The target was a bacterial Knr4/Smi1-like domain-containing protein.

Target sequence: MEISAGNLHFGIDLIPIFEESRKGLVDICYPNYDNPYDKIFHNKLVFQELDNGDLLAIDLEKESYGKVVYLSHDGSDLHGYVMANSFAEFLEEYTKLGCVGGEDWQWEVFTNNHTTPIDSTCENAKKWLELMR

Starting nanobody, numbered sequentially along the chain: EVQLVESGGGVVQPGGSLRLSCAASGSVYHIAAMAWYRQAPGKQRELVALIKANGDTESADSVKGRFTISRVNAKDTVYLQMNSLRPEDTALYYCYMEIFRNLIKREYWGQGTLVTVSS

Predicted starting complex, target first:
Amino acid sequence: MEISAGNLHFGIDLIPIFEESRKGLVDICYPNYDNPYDKIFHNKLVFQELDNGDLLAIDLEKESYGKVVYLSHDGSDLHGYVMANSFAEFLEEYTKLGCVGGEDWQWEVFTNNHTTPIDSTCENAKKWLELMR
Amino acid sequence: EVQLVESGGGVVQPGGSLRLSCAASGSVYHIAAMAWYRQAPGKQRELVALIKANGDTESADSVKGRFTISRVNAKDTVYLQMNSLRPEDTALYYCYMEIFRNLIKREYWGQGTLVTVSS
């Protein structure tokens, strides 16, 4: 079963595939935990690969558990950025904005200059939603 | 579609050197491993050398000390430096990569590049 939100498609064939993919992709491809870039991939449950190779994941680290984070394949300034405090919040805010897209350039304008998760009530969001009418 | 493109094959004298290169065409991002395989006439395809994302390498015993696998920081290109070549190294050399696509690890093979070591 697959869940779609705009250009995002979530695979639901299901917990075993995600567990294997999490251990496979992030641990196999980014294994140098002494490297700050690779370390940000650590202990993440990836649920979406974007067209540009970036990843959306649920954070499994103790202090940030359950947050939705962005993983940049090329180390952008938004690598490790908290997009939402939970998956439910992510879906809610993302859908309120009309599913603008999962790549950083598509949603970063709704983060109050990179100070908050995606915020469907910020000034840019108000302007955006007015244009969508 | 991902395609692997090899280059650097050719004819060389025993004791000579060649450098094979392989690049993935298209947009690839999450490469788990890269390798070179070879197949000599009448023989089965065999692993020559492999490099993992952490930089660990493996080589067949028959090429240890003579062949070195390496990758560039861009992560989509792999090389095989072949030194002290012998007639028994004559084979079709294949590039191999394991790449995650849509969160699934997939195997990709090149078309092969011919290395001939004339005696």

Every structure and outcome below reflects a computational prediction of the interface, not a laboratory measurement.

## Candidate 1: L103Y

The L103Y variant was predicted to bind less avidly than the baseline, at this stage the starting design. In the binder's CDR3, L103 lay against target strand residues V46, F47 and E49, and its backbone hydrogen-bonded to E49. Tyrosine still hydrogen-bonded to E49 and reached target S21 and L25, but lost F47. The longer, more polar side chain may have fitted the strand less well.

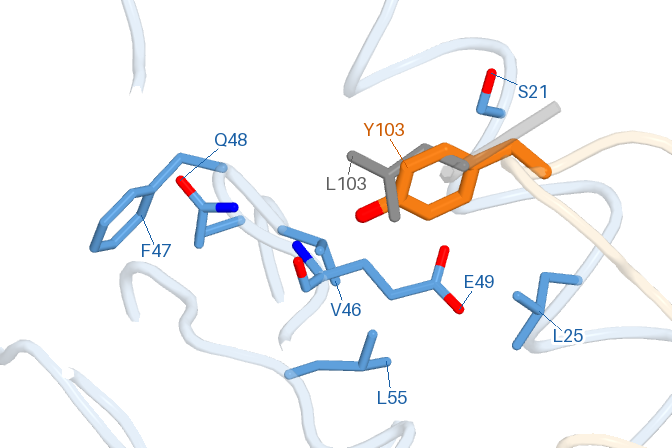
L103Y near target V46, F47 and E49, with the old side chain in gray, the new one in orange and target residues in blue. Dashes in these pictures mark polar contacts in a single prediction; the text follows the consensus of the predictions, so the two can differ.

## Candidate 2: Y29I

The predicted consequence of Y29I was greatly weakened binding. Y29, in the binder's CDR1, had rested against target N52, G53 and H73, whereas the isoleucine variant could not be placed reliably. A short, branched side chain probably could not replace a broad ring lying over this glycine and its polar neighbours.

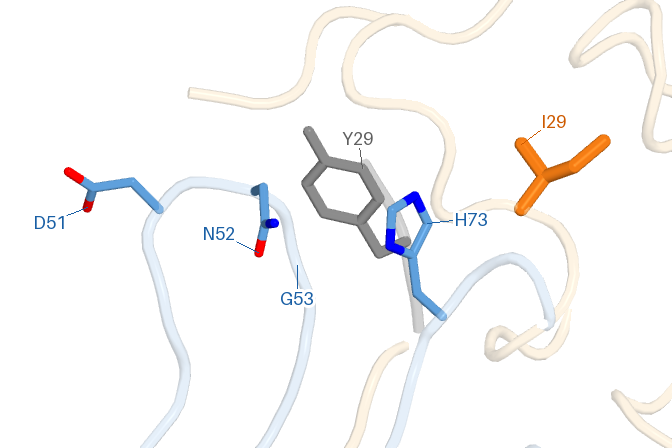
Y29I laid onto the baseline pose, beside target N52, G53 and H73.

## Candidate 3: A32M

The binder was changed by A32M, and the prediction was enhanced binding. In CDR1, A32 had only grazed target I28 and C29; methionine settled against both and also reached L25. Its flexible, nonpolar chain plausibly filled spare room along this hydrophobic helical surface.

Other contacts shifted as well. Binder H30 exchanged target L25 for C29 and H73, while binder F100 lost target C29 and gained V26. A32M was carried forward into the baseline.

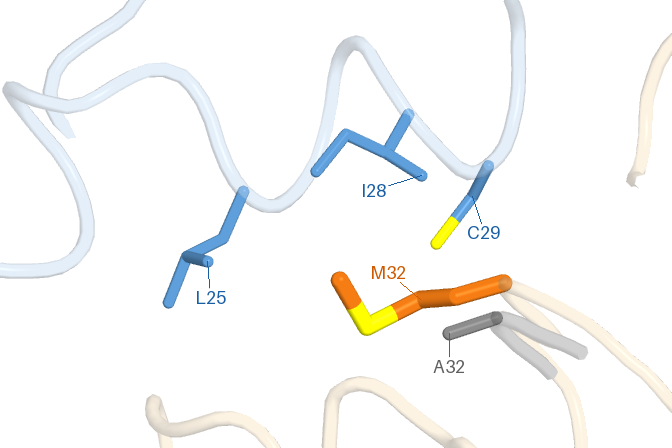
A32M beside target L25, I28 and C29.

## Candidate 4: L103Y

When L103Y was modelled on the baseline containing M32, the complex was strongly destabilized. Binder L103 here contacted target V46, F47 and Q48 and kept its backbone hydrogen bond to E49, but tyrosine yielded no dependable binding mode. Its poor showing in both backgrounds suggested that this stretch of strand suited the smaller, aliphatic leucine.

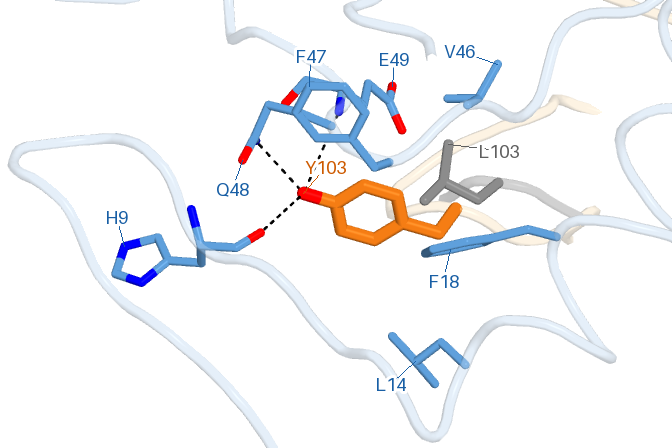
L103Y with target V46, F47, Q48 and E49.

## Candidate 5: H30Q

When H30Q was introduced, the predicted complex was much weaker. H30, in the binder's CDR1, had nestled among target C29, Y30, L55 and H73, hydrogen-bonding to Y30 and the backbone of G53. The glutamine variant's position remained uncertain. Glutamine can also donate and accept hydrogen bonds, so the rigid, flat shape of histidine probably mattered as well.

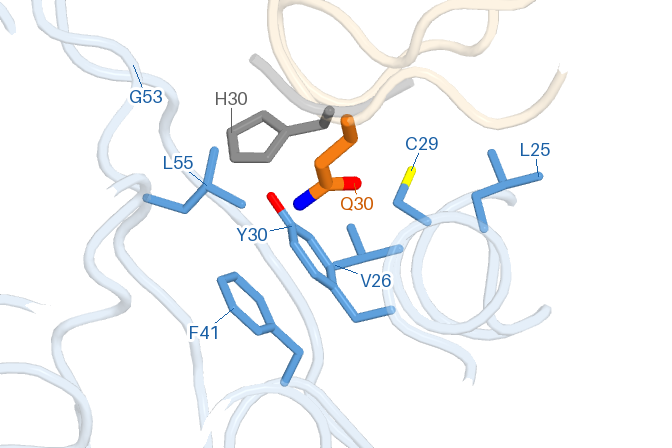
H30Q superimposed on the baseline pose, near target C29, Y30, G53 and L55.

## Candidate 6: Y29W

For the Y29W variant, the modelled interface bound about as well as the baseline. Tryptophan covered target N52, G53 and H73 just as the binder's tyrosine had, suggesting that a large aromatic face mattered more than the hydroxyl group. With no clear gain, Y29 was retained.

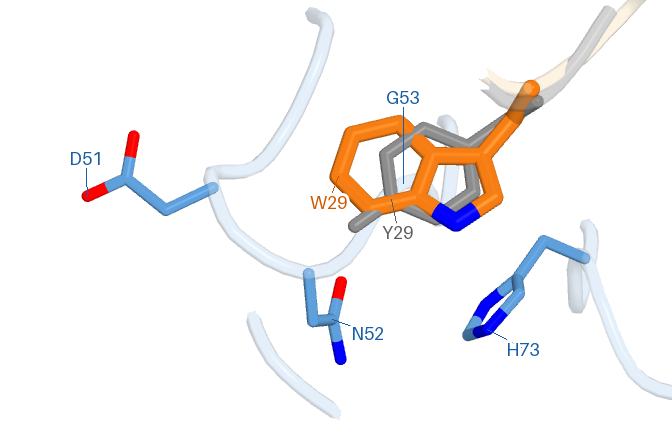
Y29W beside target N52, G53 and H73.

## Candidate 7: Y29H

The Y29H variant was expected to bind far less avidly than the baseline. No convincing arrangement replaced the contacts of binder Y29 with target N52, G53 and H73. Aromaticity alone therefore seemed insufficient: histidine is smaller and more polar than tyrosine or tryptophan, and may have covered too little of the patch.

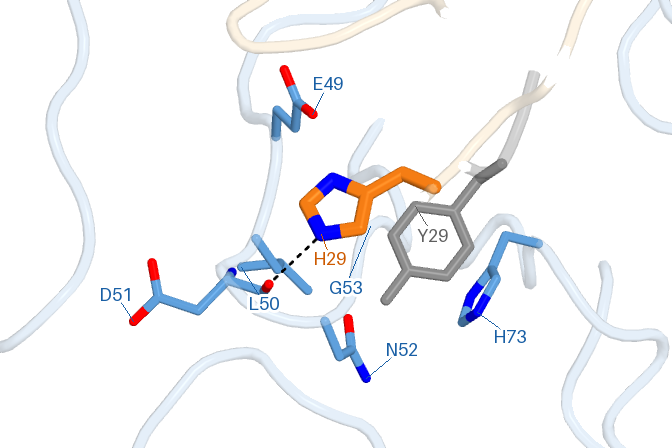
Y29H with target N52, G53 and H73.

## Candidate 8: R101S

R101S sharply weakened predicted binding. At this position in the binder's CDR3, arginine and serine alike made only marginal contact with target E49, so the contacts did not explain the loss. Arginine may have offered longer-range attraction to the acidic target or supported the loop's conformation.

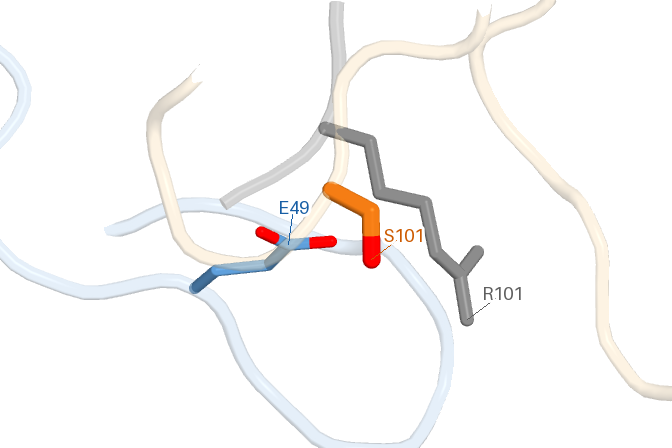
R101S near target E49.

## Candidate 9: A53R

The mutation A53R led to a severe impairment of modelled binding. A53, in the binder's CDR2, had sat against target C29 and P31, and the arginine variant found no well-defined placement. A site that accommodated a methyl group against nonpolar residues may have been unable to accept a long, charged chain.

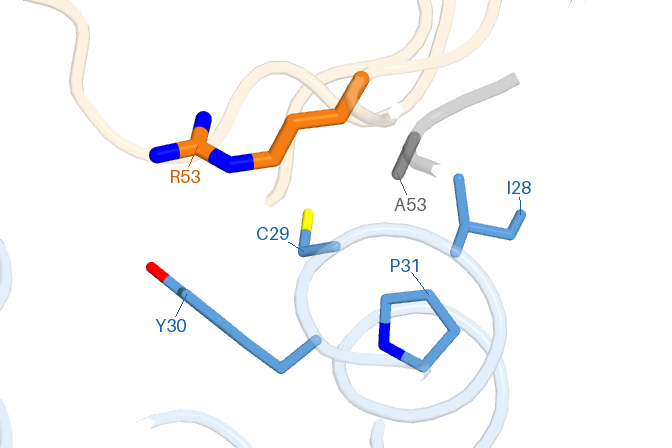
A53R with target I28, C29, Y30 and P31.

## Candidate 10: F100A

When F100A was modelled, the complex was greatly destabilized. F100, in the binder's CDR3, had contacted target L25 and V26 on a helix and V46 and L55 on strands. With alanine, the binder's orientation was unresolved, consistent with the ring having anchored it in this hydrophobic cluster.

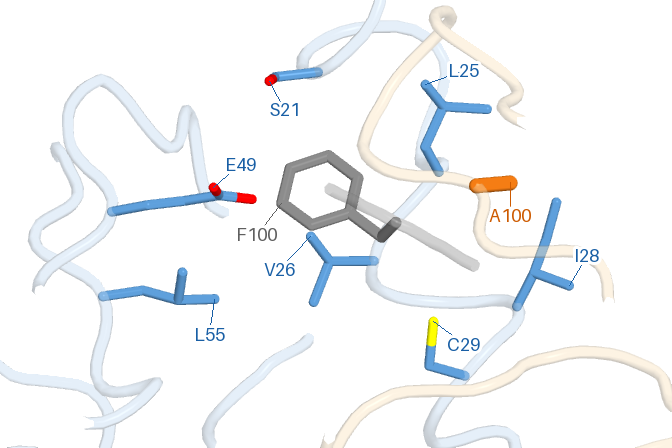
F100A laid onto the baseline pose, near target L25, V26 and L55.

## Candidate 11: F100Q

With F100Q introduced, the computed complex was far weaker, and no trustworthy geometry emerged. Glutamine offers more length than alanine, but its polar amide was presumably a poor substitute for the binder's phenyl ring among the target's leucines and valines.

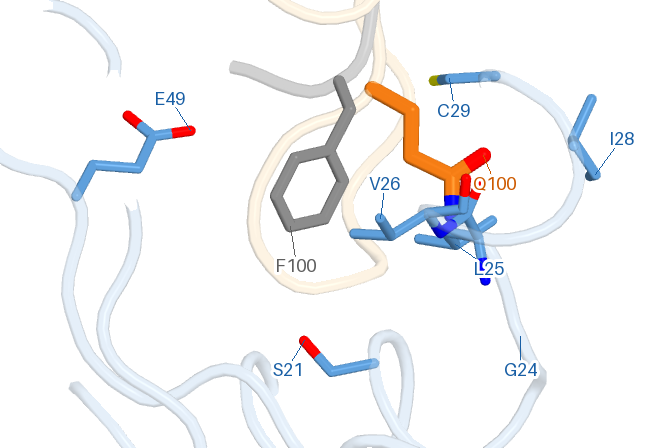
F100Q superimposed on the baseline pose, near target L25, V26 and C29.

## Candidate 12: F100S

For the F100S variant, the interface was predicted to bind much worse. This binder also could not be positioned with confidence. Small and polar, serine would be expected to leave the target's hydrophobic cluster unfilled while offering it an unsuitable hydroxyl group.

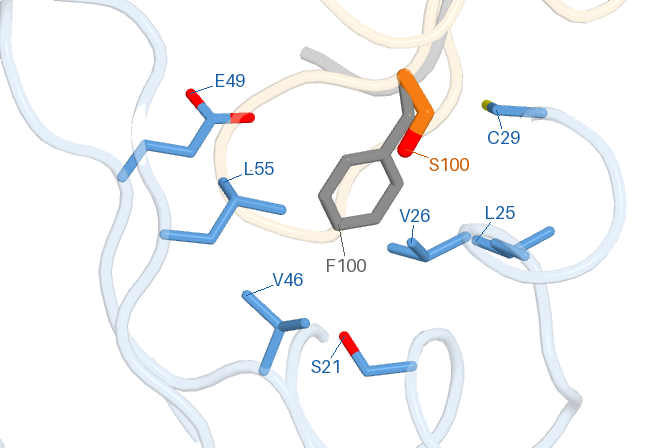
F100S laid onto the baseline pose, near target L25, V26, V46 and L55.

## Candidate 13: F100G

The F100G variant was predicted to bind far less avidly than the baseline, again without a settled binding mode. Glycine removed the side chain entirely and may have loosened the binder's CDR3, although the loss of hydrophobic bulk shared with alanine and serine was explanation enough.

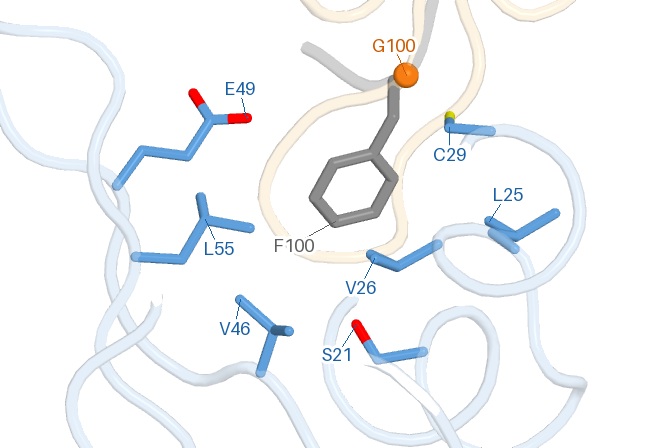
F100G placed in the baseline pose, near target L25, V26, V46 and L55.

## Candidate 14: F100T

The computed consequence of F100T was markedly weakened binding. Binder T100 still touched target L25, but the contacts with V26, V46 and L55 disappeared. Threonine apparently reached only the edge of the cluster, supporting the inference that this position needed a large, nonpolar side chain.

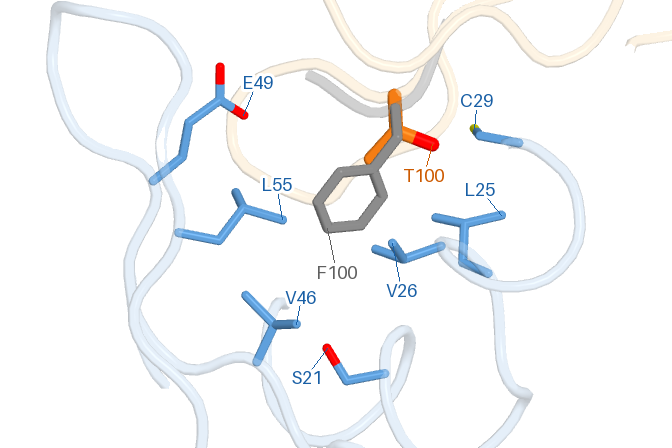
F100T with target L25, V26, V46 and L55.

## Candidate 15: N54S

The binder was changed by N54S, and what followed was an enhancement of predicted binding. In CDR2, asparagine and serine both lay against target P31, so the contacts did not account for the gain. The smaller residue may have sat more easily beside the proline ring. N54S joined A32M in the baseline.

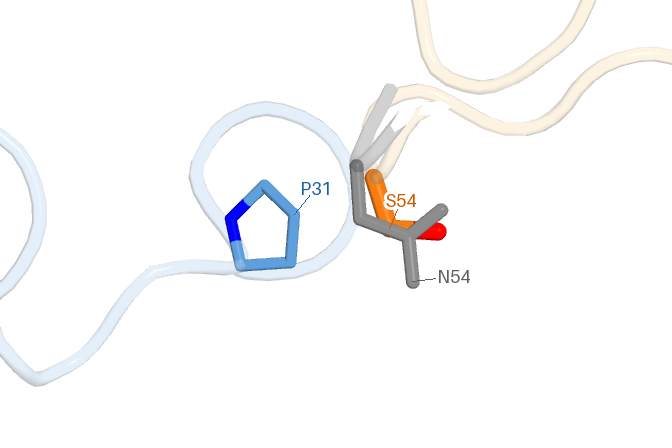
N54S beside target P31.

## Candidate 16: H30L

When H30L was modelled, the complex was severely destabilized, leaving the binder's placement in doubt. Leucine could supply nonpolar surface, but not the hydrogen bonds that binder H30 made to target Y30 and the G53 backbone. Taken with H30Q, this suggested that the site required both a ring's shape and hydrogen-bonding ability. H30 was retained.

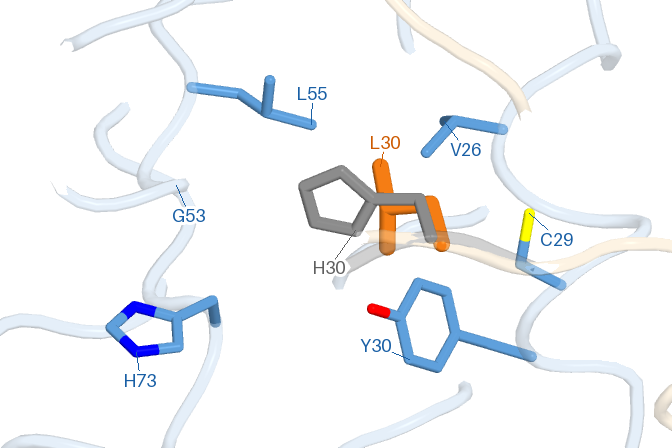
H30L laid onto the baseline pose, near target C29, Y30, G53, L55 and H73.

## The resulting design and the target's preferences

The best design carried A32M/N54S. It was predicted to bind far better than the starting nanobody, although confidence in its modelled interface was only moderate.

Final sequence: EVQLVESGGGVVQPGGSLRLSCAASGSVYHIMAMAWYRQAPGKQRELVALIKASGDTESADSVKGRFTISRVNAKDTVYLQMNSLRPEDTALYYCYMEIFRNLIKREYWGQGTLVTVSS

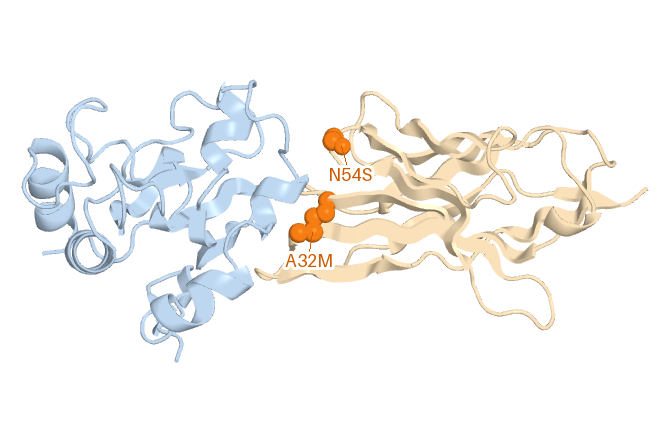
The whole final complex, with the target in pale blue, the binder in pale orange and the side chains changed from the start as orange spheres.

The predictions favored large hydrophobic side chains against the target's helix and adjoining strands: binder F100 against target L25, V26, V46 and L55, and binder M32 against target L25, I28 and C29. Along the target's V46 to E49 strand, they favored leucine at binder position 103, with the backbones of binder N102 and L103 hydrogen-bonding to target E49.

In CDR1, they favored a large aromatic residue, tyrosine or tryptophan, at position 29 over target N52, G53 and H73, and histidine at position 30 to hydrogen-bond with target Y30 and G53. In CDR2, small residues, A53 and S54, were preferred beside target P31.

The changes to avoid in the binder, on these predictions, were small or polar residues at 100, isoleucine or histidine at 29, glutamine or leucine at 30, arginine at 53 and tyrosine at 103. Replacing R101 with serine was also strongly disfavored, even though that arginine scarcely met the target.